The nanobody covered a mixed surface on its target, a DUF3052 family protein from Alphaproteobacteria: a helical face with a hydrophobic middle, acidic at one end and basic at the other, beside a β-strand. All structures and effects described here came from computed models of the interface, not from measurement.

Target sequence: MTGPVDVVHLFALAAADLDPALAFLRRRIAQDGMIWVSWPKKSAKVPTDLTEDVIRASALRNNLVDVKVCSVDEIWSGLKLVVPKALRTG

Starting nanobody: QVQLQESGGGLVQAGGSLRLSCTTSGFTSDINLMSWFRQAPGEEREFVGAIDLIDGSTDYADSVKGRFTISRDNAKNTFYLQMNSLKTEDTAVYYCAALRISLSPDSRLTYYWGQGTQVTVSS

Predicted structure:
């Protein structure tokens, strides 16, 4: 693995699993890169403790901010995370 | 096939120490993070700490910082969790977990879990 990553799309089910993944990815993405986190919609009936607010809190703990929410498909919602402008380097 | 097996759990008095082992096999090159989690009865799974398999850096939950240390022995395909200054609140089943993250536009987060080992800290 070399150089910063521009785009990563994660599919997640549990808040405890998400935090360490975001910490790892925060060190690897480009300063203008993005991380999409997808989690199941309530209508999908998949067990999860993830919500938009939970993901936003996890992102903030890892020096990331959300900038966009959307429906990915019938099962998955998505939240776009980026490095805050104030924390970007270079 | 990715497999993880924890060992080293047991009963220990508060203030004591214990070292857990996680023996691994079948790791692929896109497994990039090895983590320890714990779960007490009736509670959700809690992150304990992780080691980045690319650069060796470690990170820990605030509740265990300064007391717990993760290390690895590549020759034995084994990761360790050294637990010092144990408290009754540390009582839980401890799991090691390998995280597969492909650093590409289509990355998917996949955890592979061990079966767990019980740690009981008595007062």
């Amino acid at each position: 693995m070399t150089g910063p990553v521009d785009v990563v799309h994660l599919f997640a089910l549990a808040a405890a699993d998400l935090d360490p993944a975001l910490a790892f990815l925060r060190r690897r993405i480009a300063q203008d890169g993005m991380i999409w986190v997808s989690w199941p919609k309530k209508s999908a009936k998949v067990p999860t403790d993830l919500t938009e607010d939970v993901i936003r809190a996890s992102a903030l703990r890892n020096n990331l901010v959300d900038v966009k929410v959307c429906s990915v498909d019938e099962i998955w919602s998505g939240l776009k995370l980026v490095v805050p402008k104030a924390l970007r380097t270079g | 096939q990715v497999q993880l097996q924890e060992s080293g759990g047991g009963l220990v008095q508060a203030g004591g120490s214990l070292r857990l082992s996680c023996t691994t096999s079948g790791f692929t090159s896109d497994i990039n993070l090895m983590s320890w989690f714990r779960q007490a009865p009736g509670e959700e799974r809690e992150f304990v700490g992780a080691i980045d398999l690319i650069d060796g850096s470690t990170d820990y939950a605030d509740s265990v910082k300064g007391r717990f240390t993760i290390s690895r022995d590549n020759a034995k395909n084994t990761f360790y969790l050294q637990m010092n200054s144990l408290k009754t609140e540390d009582t839980a089943v401890y799991y090691c977990a390998a995280l597969r993250i492909s650093l590409s536009p289509d990355s998917r987060l996949t955890y592979y879990w061990g079966q767990g080992t019980q740690v009981t800290v008595s007062s």

Residues were numbered sequentially along each chain, not by an antibody scheme. Initially, all three binder CDRs converged on target Phe24. Binder Asp52 formed salt bridges with target Arg27 and Arg28, while Arg45 of the binder's framework paired with target Asp17.

## Candidate 1

With p.Pro105Arg + p.Ser107Ala in CDR3, predicted binding was essentially unchanged. Arginine, like proline, only grazed target Val7. Ser107 had brushed target Val8 and His9, whereas alanine formed a backbone hydrogen bond with His9, without net benefit. The starting nanobody remained the working design.

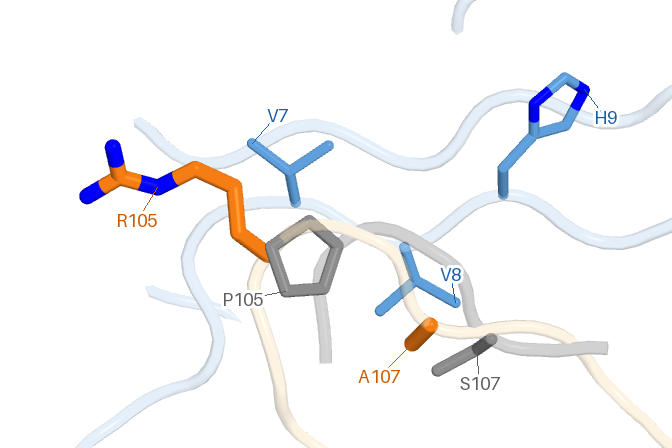
The edits p.Pro105Arg + p.Ser107Ala, with old side chains gray, new ones orange, and target Val7, Val8 and His9 blue. Each close-up shows one of several predicted models, with close polar atoms joined by dashes; the text goes by what most predictions agree on, which may be fewer bonds.

## Candidate 2

The pair p.Ser57Lys + p.Ile101Tyr was predicted to bind worse and was dropped. In CDR2, Ser57 had lightly touched target Arg27; in CDR3, Ile101 had rested against target Phe24 and Leu25. No reliable pose emerged, so charge repulsion from lysine and crowding by tyrosine were only possibilities.

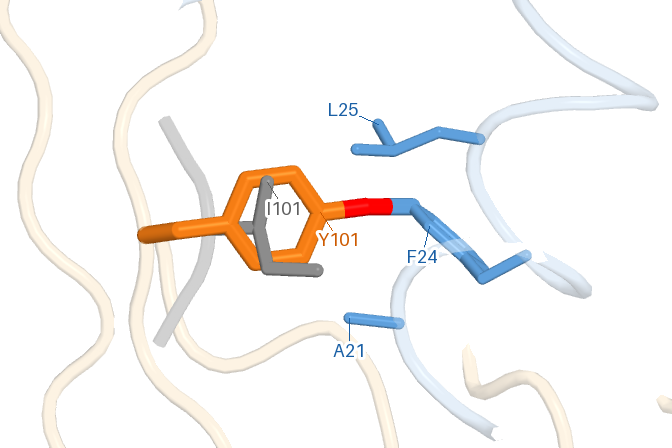
The edit p.Ile101Tyr beside target Ala21, Phe24 and Leu25.

## Candidate 3

Combining p.Ser107Gly + p.Leu109Ala in CDR3 gave a nanobody predicted to bind better, which became the working design. Leu109 had contacted target Leu10 and Ala21. Alanine kept the Leu10 contact, and both new residues formed backbone hydrogen bonds with target His9. Smaller side chains may have let the loop lie closer along the target strand, although neither edit was tested alone.

Elsewhere, binder Asn32 and Ile101 gained contact with target Met1, while binder Leu33, Phe37 and Leu103 lost their packing against target Pro20, Ala16 and Val5, respectively.

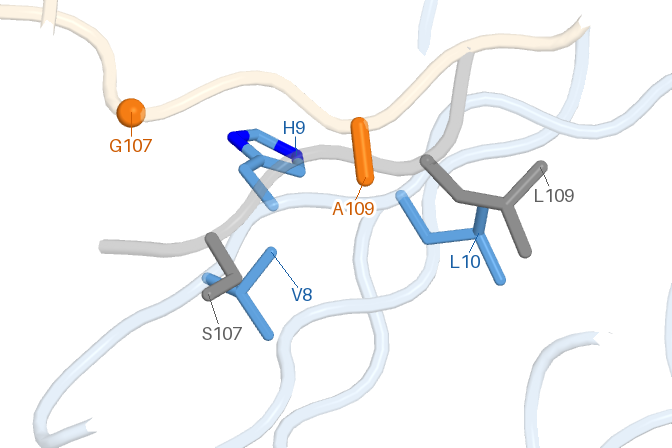
The edits p.Ser107Gly + p.Leu109Ala by target Val8, His9 and Leu10, with the old binder overlaid on the new pose.

## Candidate 4

After p.Asn32Val + p.Asp106Arg, the nanobody was predicted to bind better, and both edits were kept. In CDR1, Asn32 had touched target Met1 and Phe24; valine retained only Phe24, a suitable partner for a nonpolar side chain, and binder Leu33 regained target Pro20. In CDR3, Asp106 had skimmed target His9, whereas arginine found no stable partner. The contributions of the two edits could not be separated.

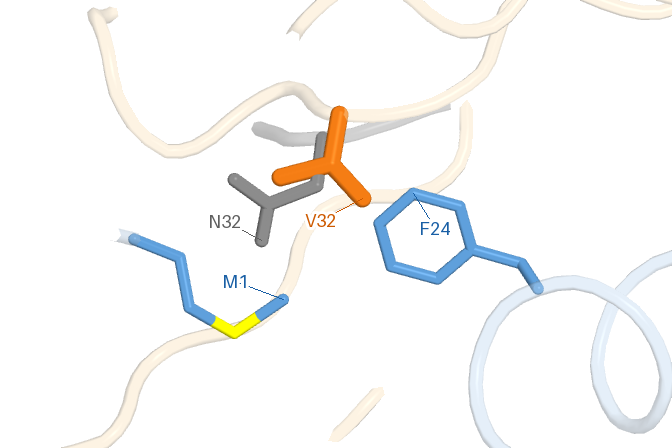
The edit p.Asn32Val with target Met1 and Phe24.

## Candidate 5

The double edit p.Asp52Trp + p.Ile101Trp was predicted to bind far worse and was discarded. Asp52 in CDR2 had lain against target Phe24 while pairing with Arg27 and Arg28; binder Ile101 had nestled among target Met1, Phe24 and Leu25. The variant could not be placed confidently, plausibly because of lost charge, added bulk or both.

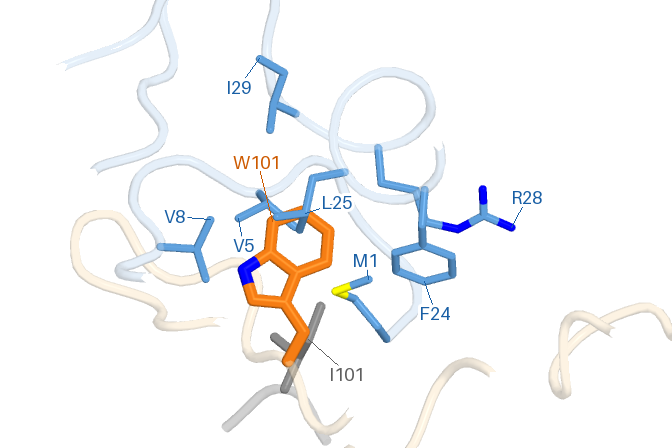
The edit p.Ile101Trp overlaid on the earlier pose, among target residues including Met1, Phe24, Leu25 and Arg28.

## Candidate 6

Predicted binding was much worse with p.Asp52Ser + p.Arg108Gly, so the working design stood. Serine could not replace the salt bridges to target Arg27 and Arg28, and glycine removed the CDR3 side chain that had leaned on target Phe11. Either loss might have explained the uncertain pose.

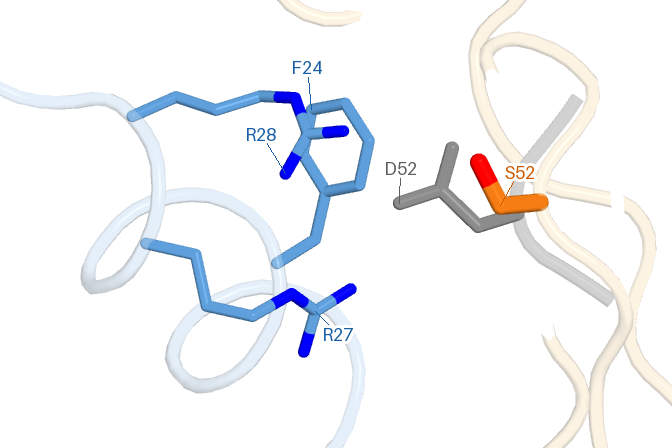
The edit p.Asp52Ser on the earlier pose, with target Phe24, Arg27 and Arg28.

## Candidate 7

A nanobody carrying p.Asp52Asn + p.Ile101Phe was predicted to bind far worse and was set aside. Asparagine preserved aspartate's approximate shape beside the target arginines but lacked its charge. Phenylalanine, however, also put a ring where isoleucine had fitted against target Phe24 and Leu25, so the lack of a dependable pose could not be assigned to charge alone.

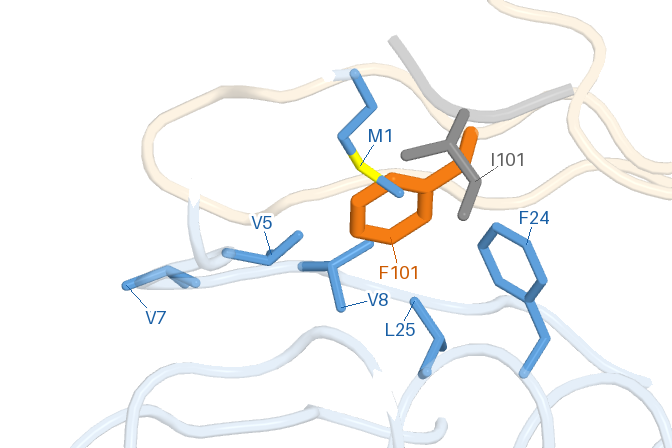
The edit p.Ile101Phe on the earlier pose, near target residues including Met1, Phe24 and Leu25.

## Candidate 8

The single CDR1 edit p.Asp30Asn made predicted binding far worse and was not kept. Asp30 had made no consistent contact with the target, yet the variant had no convincing pose. The contacts did not explain this result.

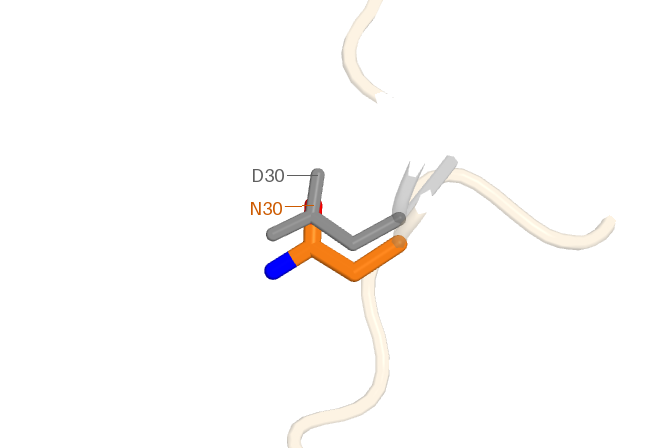
The edit p.Asp30Asn on the earlier pose, with no target residue near enough to draw.

## Candidate 9

With p.Val32Ile + p.Gly107Phe, the nanobody was predicted to bind much worse, and neither edit was retained. Binder Val32 had contacted target Phe24, and binder Gly107 had bonded to the backbone of target His9. Enlarging either residue might have disturbed the fit, but the modelled complex was too uncertain to tell.

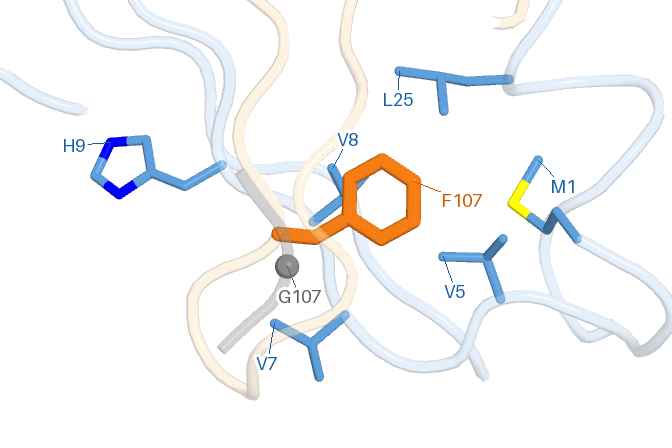
The edit p.Gly107Phe on the earlier pose, beside target residues including Val7, Val8 and His9.

## Candidate 10

On its own, p.Gly107Ile was predicted to bind far worse, so glycine stayed. The backbone bond to target His9 gave way to an unresolved pose. Since serine and alanine had been accommodated here in earlier designs, a bulky, β-branched side chain probably obstructed the approach to the strand.

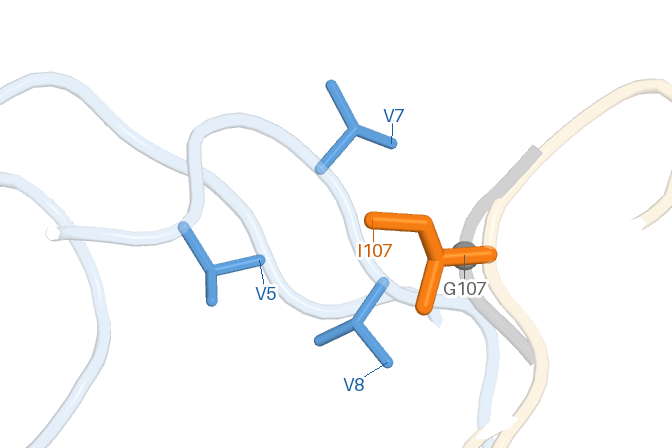
The edit p.Gly107Ile with target Val5, Val7 and Val8.

## Candidate 11

The CDR3 pair p.Arg108Asn + p.Tyr111Asn was predicted to bind far worse and was dropped. Arg108 had lain against target Phe11, while Tyr111 had contacted target Asp17 and Ala21 and hydrogen-bonded to the Asp17 backbone. No trustworthy pose remained, perhaps because the short asparagines could not reach these partners.

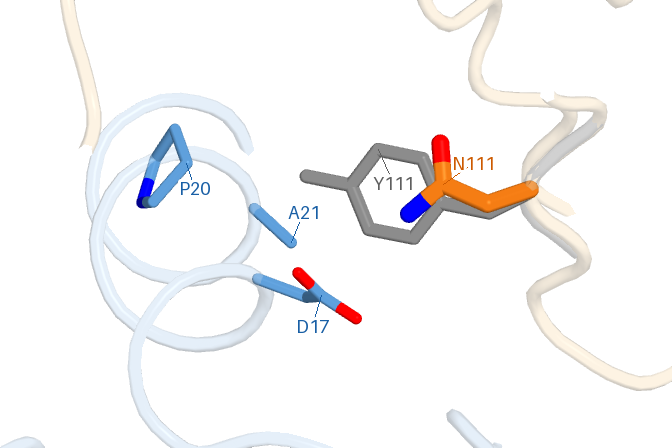
The edit p.Tyr111Asn on the earlier pose, with target Asp17, Pro20 and Ala21.

## Candidate 12

With p.Ile31Asp in CDR1, the nanobody was predicted to bind far better and became the working design. Isoleucine had lacked a steady partner; aspartate touched target Met1 and formed a salt bridge with Arg28. Another carboxylate at the basic end of the helical face was the likely source of the gain.

The surrounding contacts also shifted. Binder Leu99, Ile101 and Ala109 gained target Phe24, Arg28 and Leu25, respectively. Binder Val32 loosened from target Phe24, and binder Ile54 from both Met1 and Phe24.

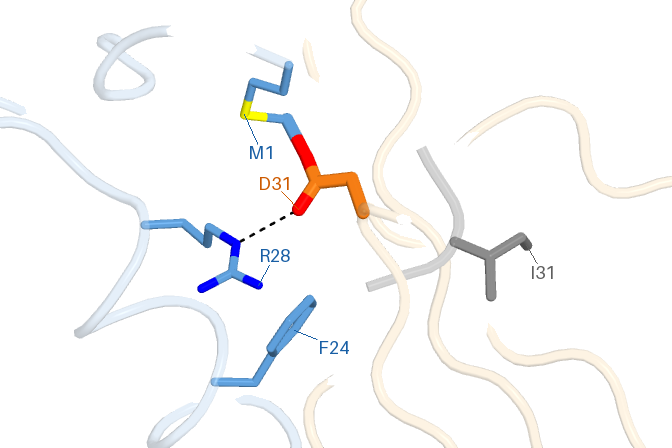
The edit p.Ile31Asp by target Met1, Phe24 and Arg28, with the old binder overlaid on the new pose.

## Candidate 13

Introducing p.Asp31Phe + p.Ala109Leu made predicted binding much worse, and both edits were discarded. Phenylalanine removed the charge paired with target Arg28. Leucine restored bulk where alanine had bonded to target His9 and touched Leu25. Either change could have left the complex poorly defined.

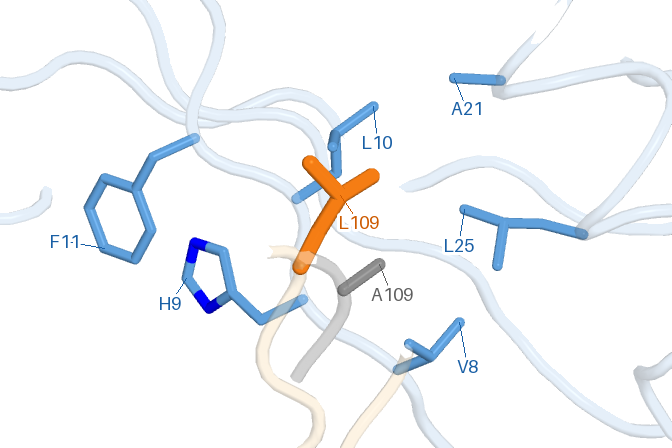
The edit p.Ala109Leu on the earlier pose, among target residues including His9, Leu10, Ala21 and Leu25.

## Candidate 14

The combination p.Leu33Ile + p.Asp52Val was predicted to bind far worse and was not adopted. Leu33 in CDR1 had spanned target Pro20 and Phe24, a fit that different branching might have upset. Valine could in principle still touch Phe24, but could not pair with the target arginines. No clear pose was found.

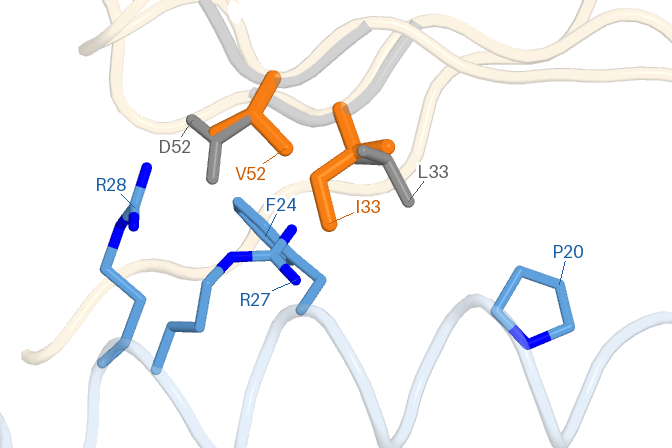
The edits p.Leu33Ile + p.Asp52Val on the earlier pose, with target Pro20, Phe24, Arg27 and Arg28.

## Candidate 15

For p.Tyr111Arg alone, predicted binding was far worse, and tyrosine was retained. Although arginine might seem a match for target Asp17, it yielded no reliable pose. Tyrosine's packing against target Asp17 and Ala21, with its hydrogen bond to the backbone, apparently mattered more than an opposite charge.

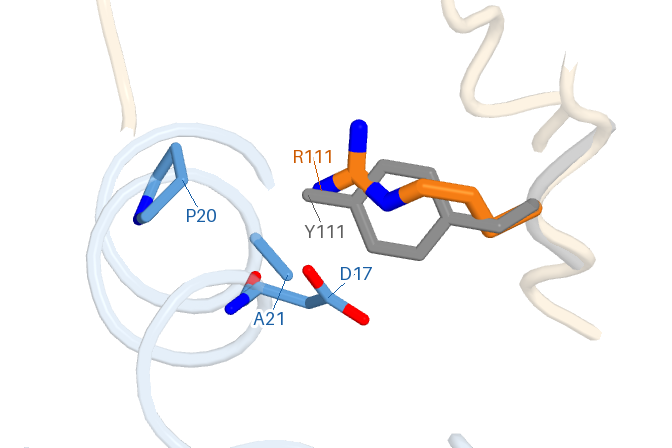
The edit p.Tyr111Arg on the earlier pose, beside target Asp17, Pro20 and Ala21.

## Candidate 16

The variant p.Asp31Tyr + p.Asp52Lys was predicted to bind much worse and was set aside. Both aspartates had paired with target Arg28, and Asp52 also with Arg27. Removing them while placing a positive charge beside those arginines probably accounted for the lack of a settled pose.

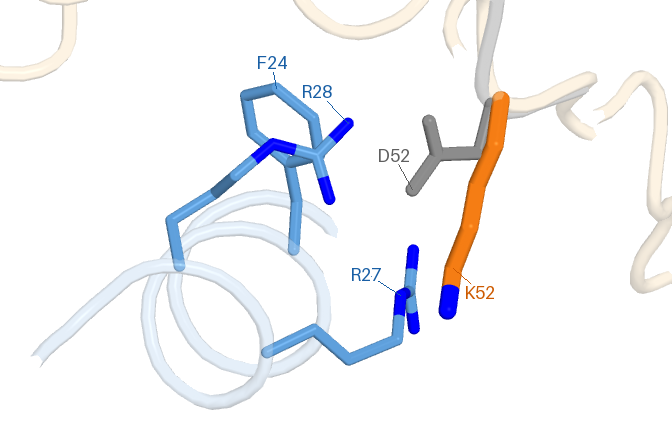
The edit p.Asp52Lys on the earlier pose, with target Phe24, Arg27 and Arg28.

## Candidate 17

With p.Val32Tyr + p.Leu99Ile, the nanobody was predicted to bind far worse, leaving the working design unchanged. Binder Val32 had by then only grazed target Phe24, while Leu99 in CDR3 had sat against target Ala21 and Phe24. Added bulk or altered branching might have disrupted this patch, but the pose was too uncertain to show how.

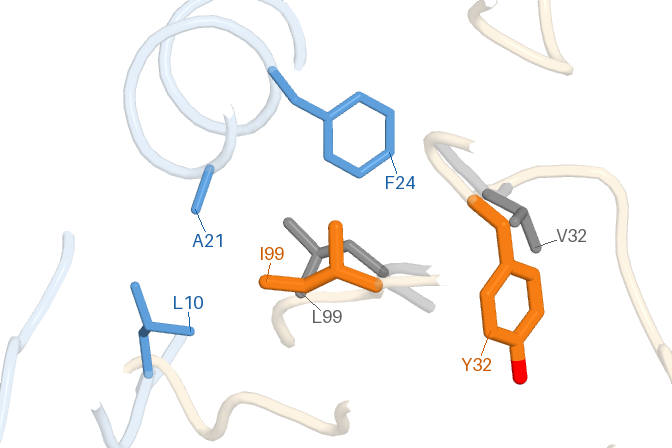
The edits p.Val32Tyr + p.Leu99Ile on the earlier pose, with target Leu10, Ala21 and Phe24.

## The resulting design

Candidate 12 was the best overall and was predicted to bind far better than the starting nanobody, with a confidently modelled interface. It carried p.Ile31Asp + p.Asn32Val + p.Asp106Arg + p.Ser107Gly + p.Leu109Ala.

Final nanobody: QVQLQESGGGLVQAGGSLRLSCTTSGFTSDDVLMSWFRQAPGEEREFVGAIDLIDGSTDYADSVKGRFTISRDNAKNTFYLQMNSLKTEDTAVYYCAALRISLSPRGRATYYWGQGTQVTVSS

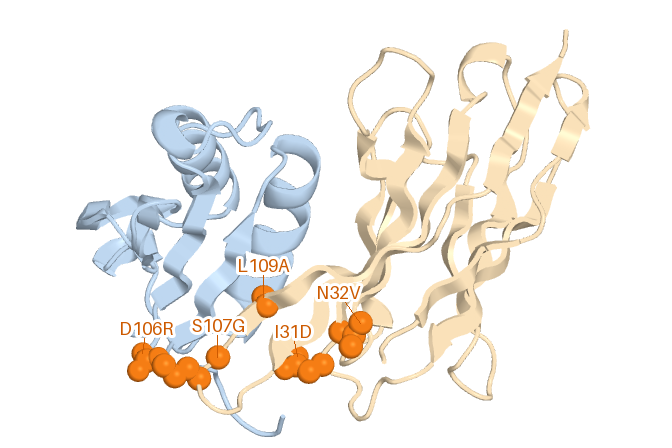
The final complex, with the target pale blue, the binder pale orange and side chains differing from the start as orange spheres.

The predictions favored aspartates at binder positions 31 and 52, facing target Arg28 and, for Asp52, Arg27. They favored aliphatic side chains, binder Leu33, Leu99 and Ile101, around target Phe24, and small residues at binder positions 107 and 109, whose backbones bonded to target His9. Binder Tyr111 and Arg45 engaged target Asp17, and binder Arg108 covered target Phe11.

Single edits argued against isoleucine at binder position 107, arginine at 111 and, for unexplained reasons, asparagine at 30. Paired edits suggested, less directly, avoiding aromatic rings at 101, extra bulk at 32 or 109, shorter side chains at 108, and loss of the negative charge at 31 or 52.